Engineer: The surface in question is a largely hydrophobic stretch of helix, flanked by strands, on HORMA domain containing 2 from Amniota. A 68-residue minibinder covers it.

The target sequence is: MAAQQLLKQRKKPSKEAVLFPESITTEQQSLVLVKRLLAISMSCITYMRGLFPESSYGTRYLDDLCLKILREDKSCLGSLQIVKWIQGCFDALEKQYLHVAVLAIYTNPETVTEMYQFKFKYKKKVPQMDISSCHW

The starting binder is: MAALRRRRRRYSAEDRRYIAQIRAALRGESGDGRRPRIEDLRRQARRDPRKLLLLLSVLIDEIARRRQ

Predicted complex (target, then binder):
């Protein structure tokens, strides 16, 4: 299984997208919160799919909630590239340029098996994020 | 998406049960033996993309709420 930030599709999908409720994305969001949520989402997805070694993650706790968060790991080029990509997303969010970010996961070179789409809107310069997915 | 909309109910009964289990595990409500530990719920998400998305949605909601 491989992850790729570039979208590729073998057949156009029976999409099973689940959209997060807008109340979650509009409630007290700030730039700082949206950046954190994007990083946590990317970290959780990549960790749960076993894309990178344990050394690529730091452990953080929010009370008793254990979070695995991507860190810069010189020994893993793939996770380092994702971290740098996320940092680029942060810059784009600050400038209100980012509207969509896509994480695609492949099981073989020709087939995307999962896709996670992060969509951003800006209301009065405050970003709001929604996440959806497709799987085959 | 041509139009953002929910073509049907957003969550099945199974989805709602999973969401409730995640919320209970995350809130640290007394760990009676009837609720799965968060690790068991994470294991299910490893094998099921839909459960992973549900887990993410609850995590995002909980983290946003704790900012208040």
């Amino acid at each position: 299984m491989a992850a790729q930030q570039l979208l590729k599709q073998r057949k156009k999908p029976s999409k099973e997208a689940v959209l997060f409720p807008e109340s979650i994305t509009t409630e007290q969001q700030s730039l700082v919160l949206v950046k954190r949520l994007l990083a946590i989402s990317m970290s959780c997805i990549t960790y749960m799919r076993g894309l990178f070694p344990e050394s690529s993650y730091g452990t953080r706790y929010l009370d008793d909630l254990c979070l695995k968060i991507l860190r810069e790991d010189k020994s893993c080029l793939g996770s380092l590239q994702i971290v740098k990509w996320i940092q680029g997303c942060f810059d784009a969010l600050e400038k209100q340029y980012l509207h969509v970010a896509v994480l695609a996961i492949y099981t073989n070179p020709e087939t995307v098996t999962e896709m996670y789409q992060f969509k951003f809107k800006y209301k009065k310069k405050v970003p709001q994020m929604d996440i959806s997915s497709c799987h085959w | 998406m041509a139009a953002l909309r929910r073509r049907r109910r957003r969550y099945s009964a199974e989805d709602r049960r999973y969401i409730a289990q995640i919320r209970a595990a995350l809130r640290g409500e007394s760990g009676d033996g009837r609720r799965p530990r968060i690790e068991d719920l994470r294991r299910q998400a490893r094998r099921d993309p839909r459960k992973l998305l549900l887990l993410l949605s609850v995590l995002i909601d909980e983290i946003a709420r704790r900012r208040q």

Analyst: The binder's third helix lies along target L37, I40, C44 and I45, while its second meets target M48 and R49. Every structure and change in binding here is computed, not measured.

Engineer: Binder L4, in the N-terminal tail, and D61, in helix 3, have no lasting contact with the target. If I introduce L4I+D61E, does predicted binding go down?

Analyst: No, it holds about steady. The longer E61 reaches target P21 and I4 stays free. Both substitutions are conservative, which may explain the tolerance. The starting binder remains the working design.

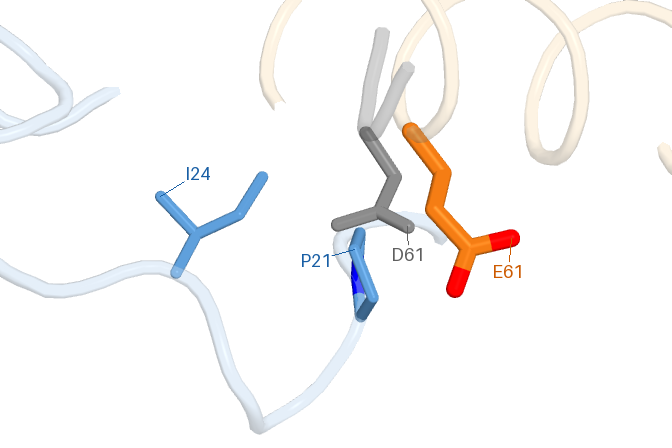
D61E near target P21 and I24, with the old side chain gray, the new one orange and target residues blue. These views use one predicted model apiece and draw its polar contacts as dashes; the text counts only contacts that most of the models share.

Engineer: Binder L52, in helix 3, nestles against target I45, M48 and Y116. Does L52F reduce predicted affinity?

Analyst: Yes, predicted affinity decreases, and the candidate cannot be placed reliably on the target. A rigid aromatic ring is probably too bulky for a space that fits leucine. We keep L52.

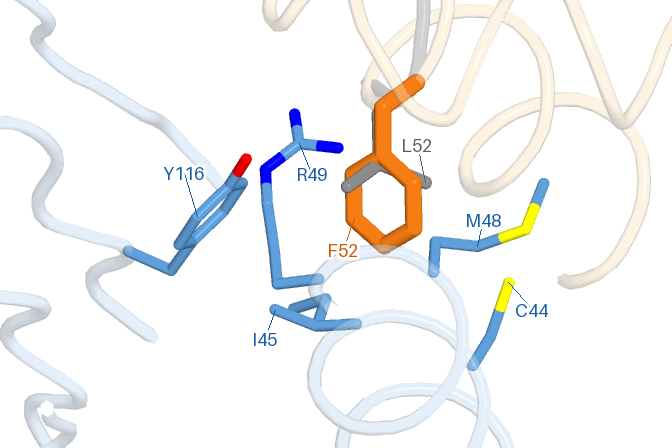
L52F laid onto the earlier pose, among target C44, I45, M48, R49 and Y116.

Engineer: Binder L26, in helix 1, rests on target L65, and the terminal Q68 hydrogen-bonds to target Q28. Is modelled binding tighter or looser after L26M+Q68H?

Analyst: Neither, really, in the prediction. M26 only grazes target L62 through L65, H68 loses the hydrogen bond, and binder L59 meets target L67 as the binder resettles. The original contacts seem dispensable here, but neither substitution is kept.

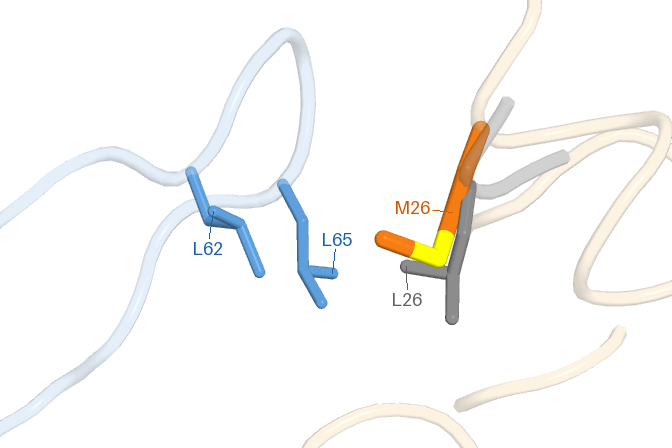
L26M beside target L62 and L65.

Engineer: Binder A64, late in helix 3, just brushes target L33. Would the A64P candidate be expected to bind less well than the working design?

Analyst: Yes, weaker binding is predicted, with no dependable bound arrangement. Proline lacks the backbone NH a helix needs, so it likely distorts the segment carrying binder I63. Alanine stays.

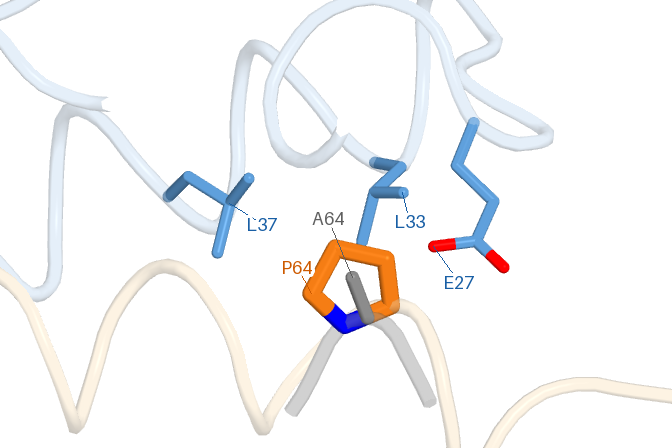
A64P laid onto the earlier pose, near target E27, L33 and L37.

Engineer: Binder Y11, in the tail, is clear of the target, and L59, in helix 3, lightly touches target C44 and L65. Does Y11S+L59R impair predicted binding?

Analyst: Yes, predicted binding is impaired, and placement becomes uncertain. Arginine would bring a charge into hydrophobic surroundings, though losing the tyrosine could also matter. The pair is set aside.

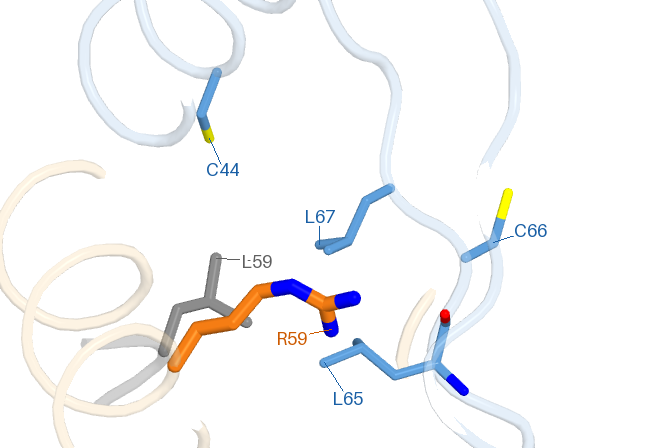
L59R laid onto the earlier pose, near target C44, L65, C66 and L67.

Engineer: Binder R46, in helix 2, leans on target M48, and its backbone hydrogen-bonds to target R49. Is computed binding weaker or stronger with R46K?

Analyst: Much stronger, by prediction. K46 itself only skims target R49, but the binder repositions: its L26 forms a backbone hydrogen bond with target C66, its I38 meets target Y47, and its R42 bonds to that tyrosine's backbone. Binder P49 leaves target E114. The benefit plausibly comes from this new seating. R46K enters the working design.

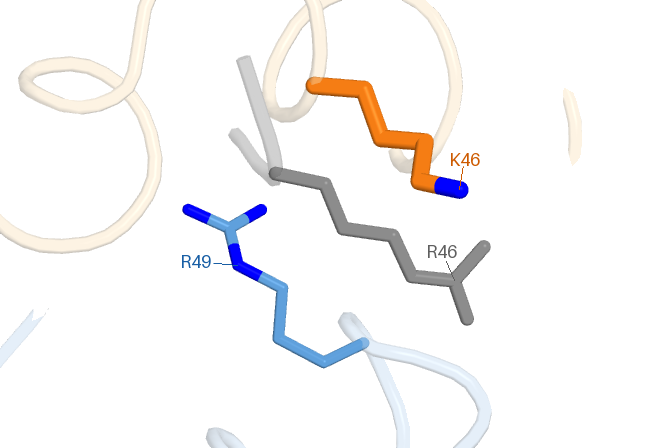
R46K beside target R49, with the old binder laid onto the new pose.

Engineer: Binder R6, in the tail, makes no consistent target contact. If I introduce R6S, does predicted binding go down?

Analyst: Yes, it drops sharply. S6 is also unengaged, yet the binder moves, its R42 losing the bond to target Y47 and its I60 leaving target I24. Nothing local explains this, and R6 stays.

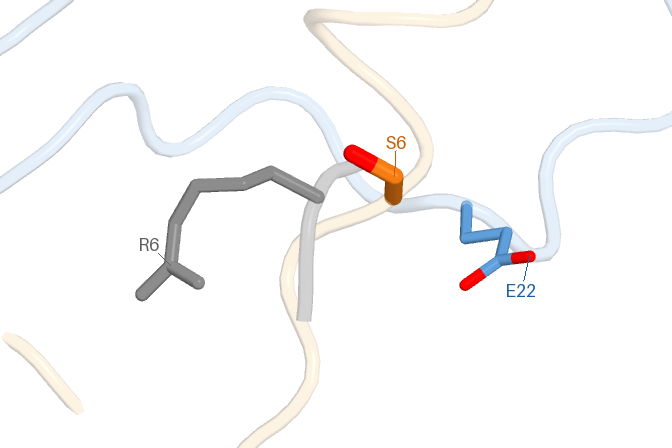
R6S near target E22, with the old binder laid onto the new pose.

Engineer: In the working design, binder A64 now sits clear of the target. Does A64V reduce predicted affinity?

Analyst: Yes, modelled affinity decreases. V64 grazes target L33 and L37, while binder I38 slips off target Y47. Valine, like proline, suits a helix less well than alanine, which may be the cost. It is not kept.

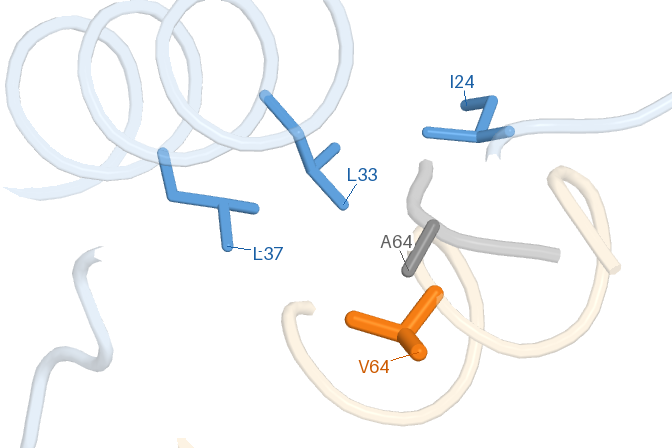
A64V near target I24, L33 and L37.

Engineer: Binder A2, at the tail's tip, holds nothing on the target. Is predicted binding tighter or looser after A2Q?

Analyst: Far looser, in the model. Q2 finds no partner either, but the binder shifts, its R42 releasing target Y47 and its R66 leaving target D63. The contacts offer no clear cause. We keep A2.

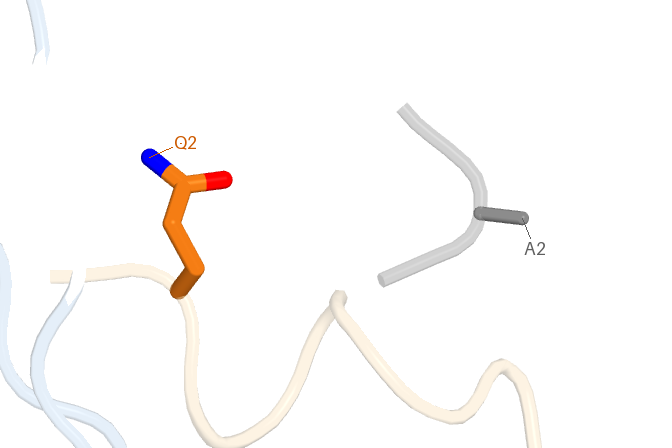
A2Q, with the old binder laid onto the new pose and no target residue close enough to draw.

Engineer: Binder L4 and R6 are both still unengaged. Would the L4F+R6S candidate be expected to bind less well?

Analyst: Yes, much weaker binding is predicted. F4 brushes target T25, S6 stays free, and the binder's links to target C66 and Y47 disappear. R6S alone also costs heavily, so the phenylalanine need not be responsible, but it offers no rescue. Both are dropped.

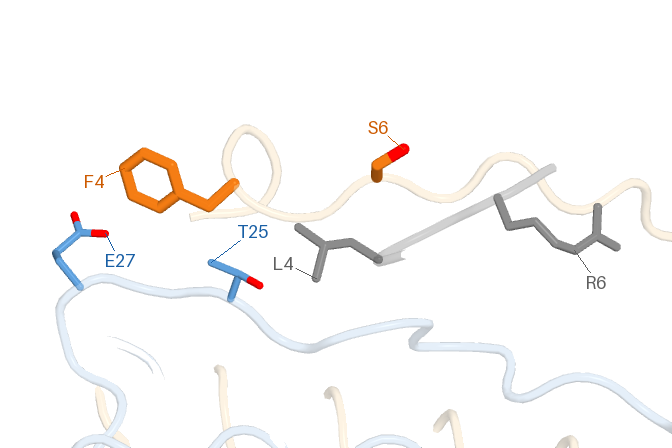
L4F+R6S near target T25 and E27, with the old binder laid onto the new pose.

Engineer: Binder R42, in helix 2, lies against target Y47 and M48 and bonds to the Y47 backbone. Binder I63, in helix 3, fits against target L37, I40 and L62. Does R42L+I63A impair modelled binding?

Analyst: Yes, severely in the prediction. The binder docks differently, with L42 off the target and A63 against target Y47. Alanine probably cannot fill isoleucine's hydrophobic seat, though the two effects cannot be separated. The working design stands.

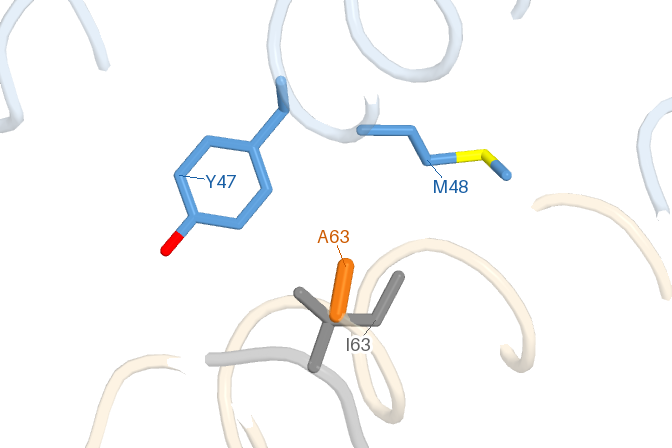
I63A near target Y47 and M48, with the old binder laid onto the new pose.

Engineer: Binder R5 is free in the tail, and L53, in helix 3, touches target S133. Is predicted binding weaker or stronger with R5E+L53N?

Analyst: Much weaker, as computed. N53 hydrogen-bonds to target S133 and E5 stays free, but binder L52, I60 and R66 lose target I45, I24 and D63 respectively. One hydrogen bond may be poor compensation for a hydrophobic side chain, and the tail's charge reversal could contribute. Neither is retained.

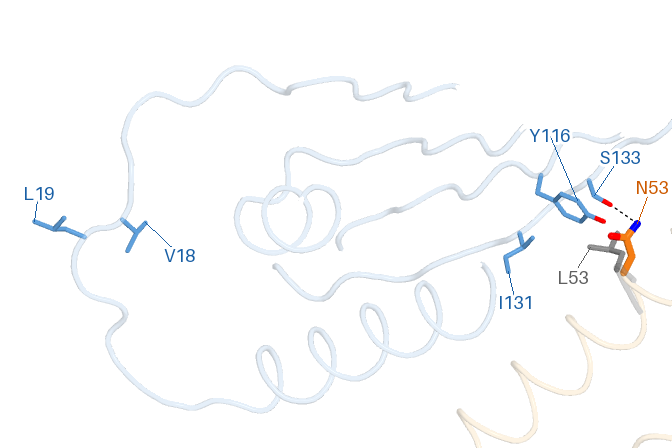
L53N among target V18, L19, Y116, I131 and S133.

Engineer: Binder R42 still holds target Y47 and M48, and A64 has no partner. If I introduce R42Y+A64S, does predicted binding go down?

Analyst: Yes, it drops. Y42 contacts target M48 and L65 and bonds to the backbone of target C66, while S64 skims target L33 and L37. Binder K46 engages target M48 and R49, but binder L26 loses its C66 bond and I38 trades target Y47 for L65. The ring may displace helix 2, or serine may weaken helix 3. The pair is dropped.

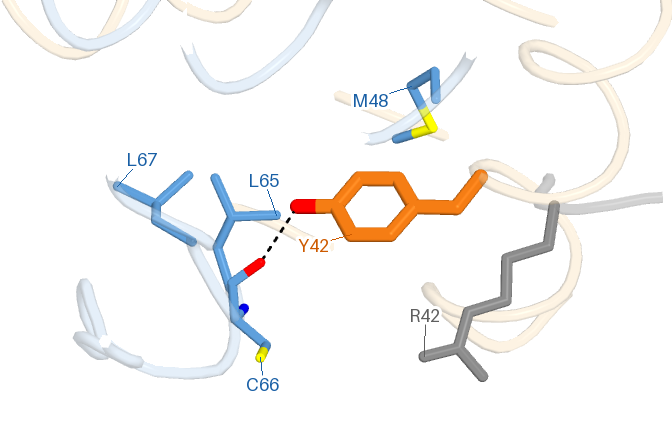
R42Y near target M48, L65, C66 and L67, with the old binder laid onto the new pose.

Engineer: In helix 3, binder L53 touches target S133, and I60 touches target I24 and L37. Does L53F+I60L reduce computed affinity?

Analyst: No, predicted affinity increases. F53 spreads across target I131, S132 and S133, and L60 meets target L37 and I40. Binder K46 engages target M48 and R49 and binder P49 regains target E114, while the C66 and Y47 links go. Broader coverage by the ring is a plausible reason, though leucine may share the credit. Both join the working design.

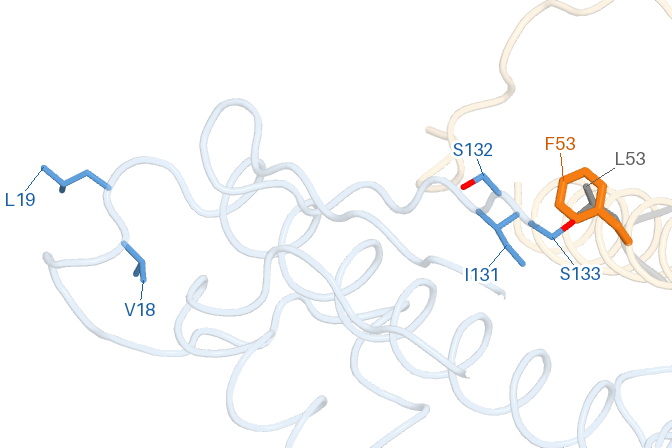
L53F beside target V18, L19, I131, S132 and S133.

Engineer: Binder R5 remains free, and I63 sits against target L37, I40 and L62. Is predicted binding tighter or looser after R5K+I63K?

Analyst: Far looser in the model. The binder lands in another arrangement, with K5 against target Y106 and K63 in a salt bridge with target D130. Both candidates that remove I63 dock differently, suggesting it anchors the helix, although each carries a second substitution. We keep R5 and I63.

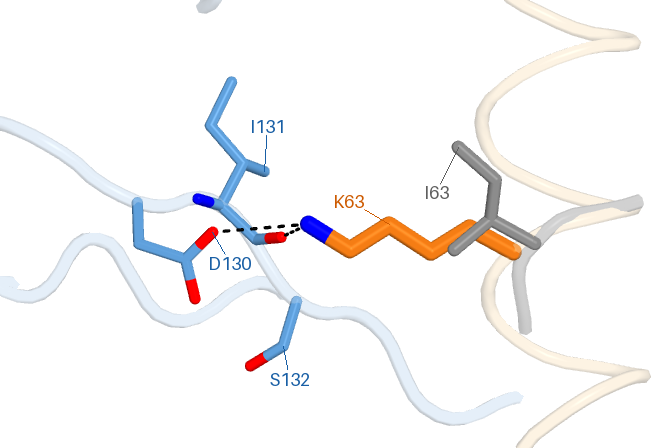
I63K near target D130, I131 and S132, with the old binder laid onto the new pose.

Engineer: Binder L4 has no stable partner, and R67, just past helix 3, rests on target L33. Would the L4M+R67K candidate be expected to bind less well?

Analyst: No, comparable binding is predicted. M4 stays free, and K67 keeps target L33, though near the like charge of target R36. Binder F53 reaches target E16, and binder R66 switches its salt bridge from target D64 to D63. Either long basic side chain seems adequate at 67. The working design is unchanged.

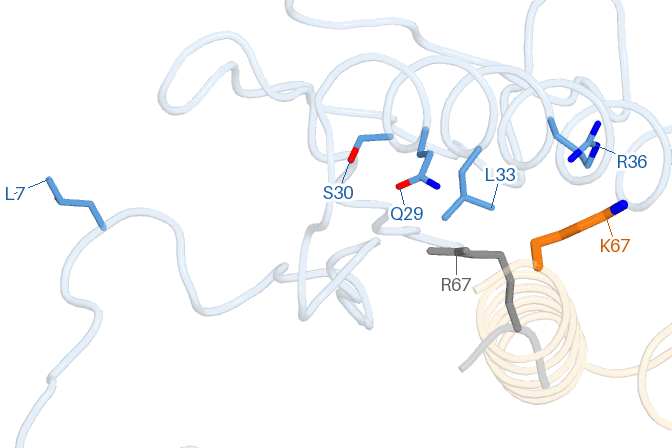
R67K near target L7, Q29, S30, L33 and R36.

Engineer: Binder R35, in the loop between the first two helices, does not engage the target. Does R35S impair modelled binding?

Analyst: No, predicted binding is left intact. S35 is equally detached, and although the binder moves somewhat, this side chain appears to contribute little. The substitution is not carried forward.

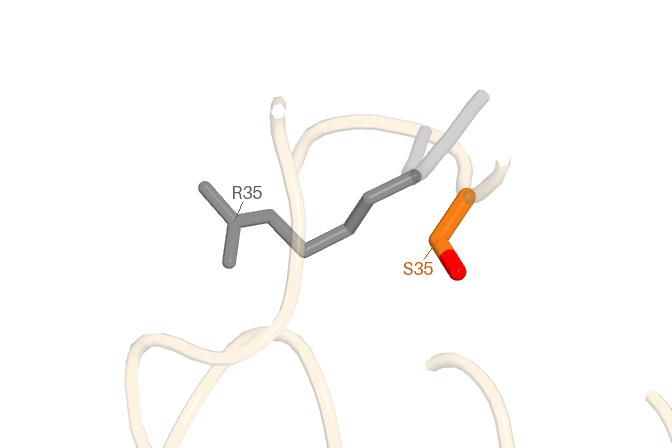
R35S, with no target residue close enough to draw.

Engineer: Binder G31, in that same loop, is off the target, and R42 now touches only target M48. Is computed binding weaker or stronger with G31P+R42A?

Analyst: Stronger, by prediction. A42 keeps the M48 contact and P31 makes none. As the binder adjusts, its R9 bonds to the backbone of target I131 and its R66 gains a salt bridge with target D63. Proline may stiffen the loop, and alanine may suffice now that the Y47 bond is gone, but neither is tested alone. Both are kept.

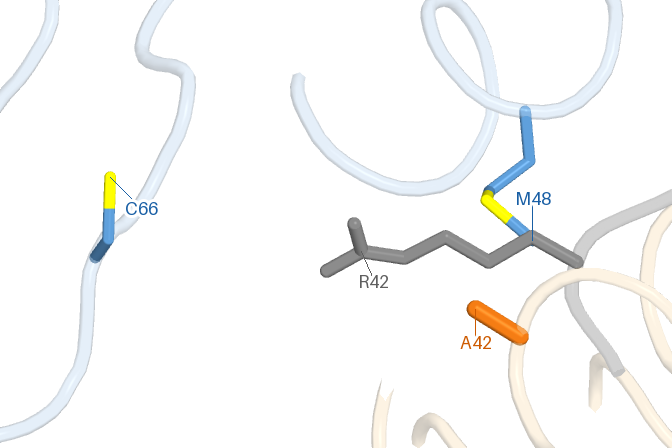
R42A beside target M48 and C66.

Engineer: Which design comes out best overall?

Analyst: The one carrying G31P+R42A+R46K+L53F+I60L. It is predicted to bind far better than the start, with a confidently modelled interface.

Its sequence is: MAALRRRRRRYSAEDRRYIAQIRAALRGESPDGRRPRIEDLARQAKRDPRKLFLLLSVLLDEIARRRQ

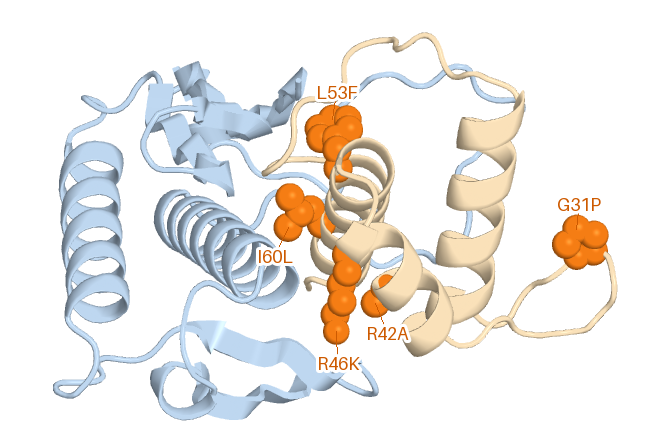
The final complex, with the target pale blue, the binder pale orange and side chains that differ from the start as orange spheres.

Engineer: So what does this target want from a binder?

Analyst: The predictions favor a hydrophobic stripe along helix 3: leucine at 52 against target M48, phenylalanine at 53 over target I131 to S133, leucine at 56 against target S41, C44, I45 and I131, leucine at 60 on target L37, and isoleucine at 63 against target L37, I40 and L62. Helix 2 does well with alanine at 42 and lysine at 46 on target M48, plus backbone hydrogen bonds from 45 and 46 to target R49.

At the edges, binder P49 meets target E114 and H135, and binder R66 pairs with target D63 and D64. The tail also joins in: binder A3 and R5 form backbone bonds with target M129, and binder R9 pairs with target D130.

The predictions disfavor a ring at 52 and replacing alanine at 64 with proline or valine. Less certainly, since these come from paired substitutions, they disfavor a polar residue at 53, a charge at 59 or 63, and shrinking 63. They also favor leaving binder A2 and R6 alone, because a residue without visible contacts can still be costly to change.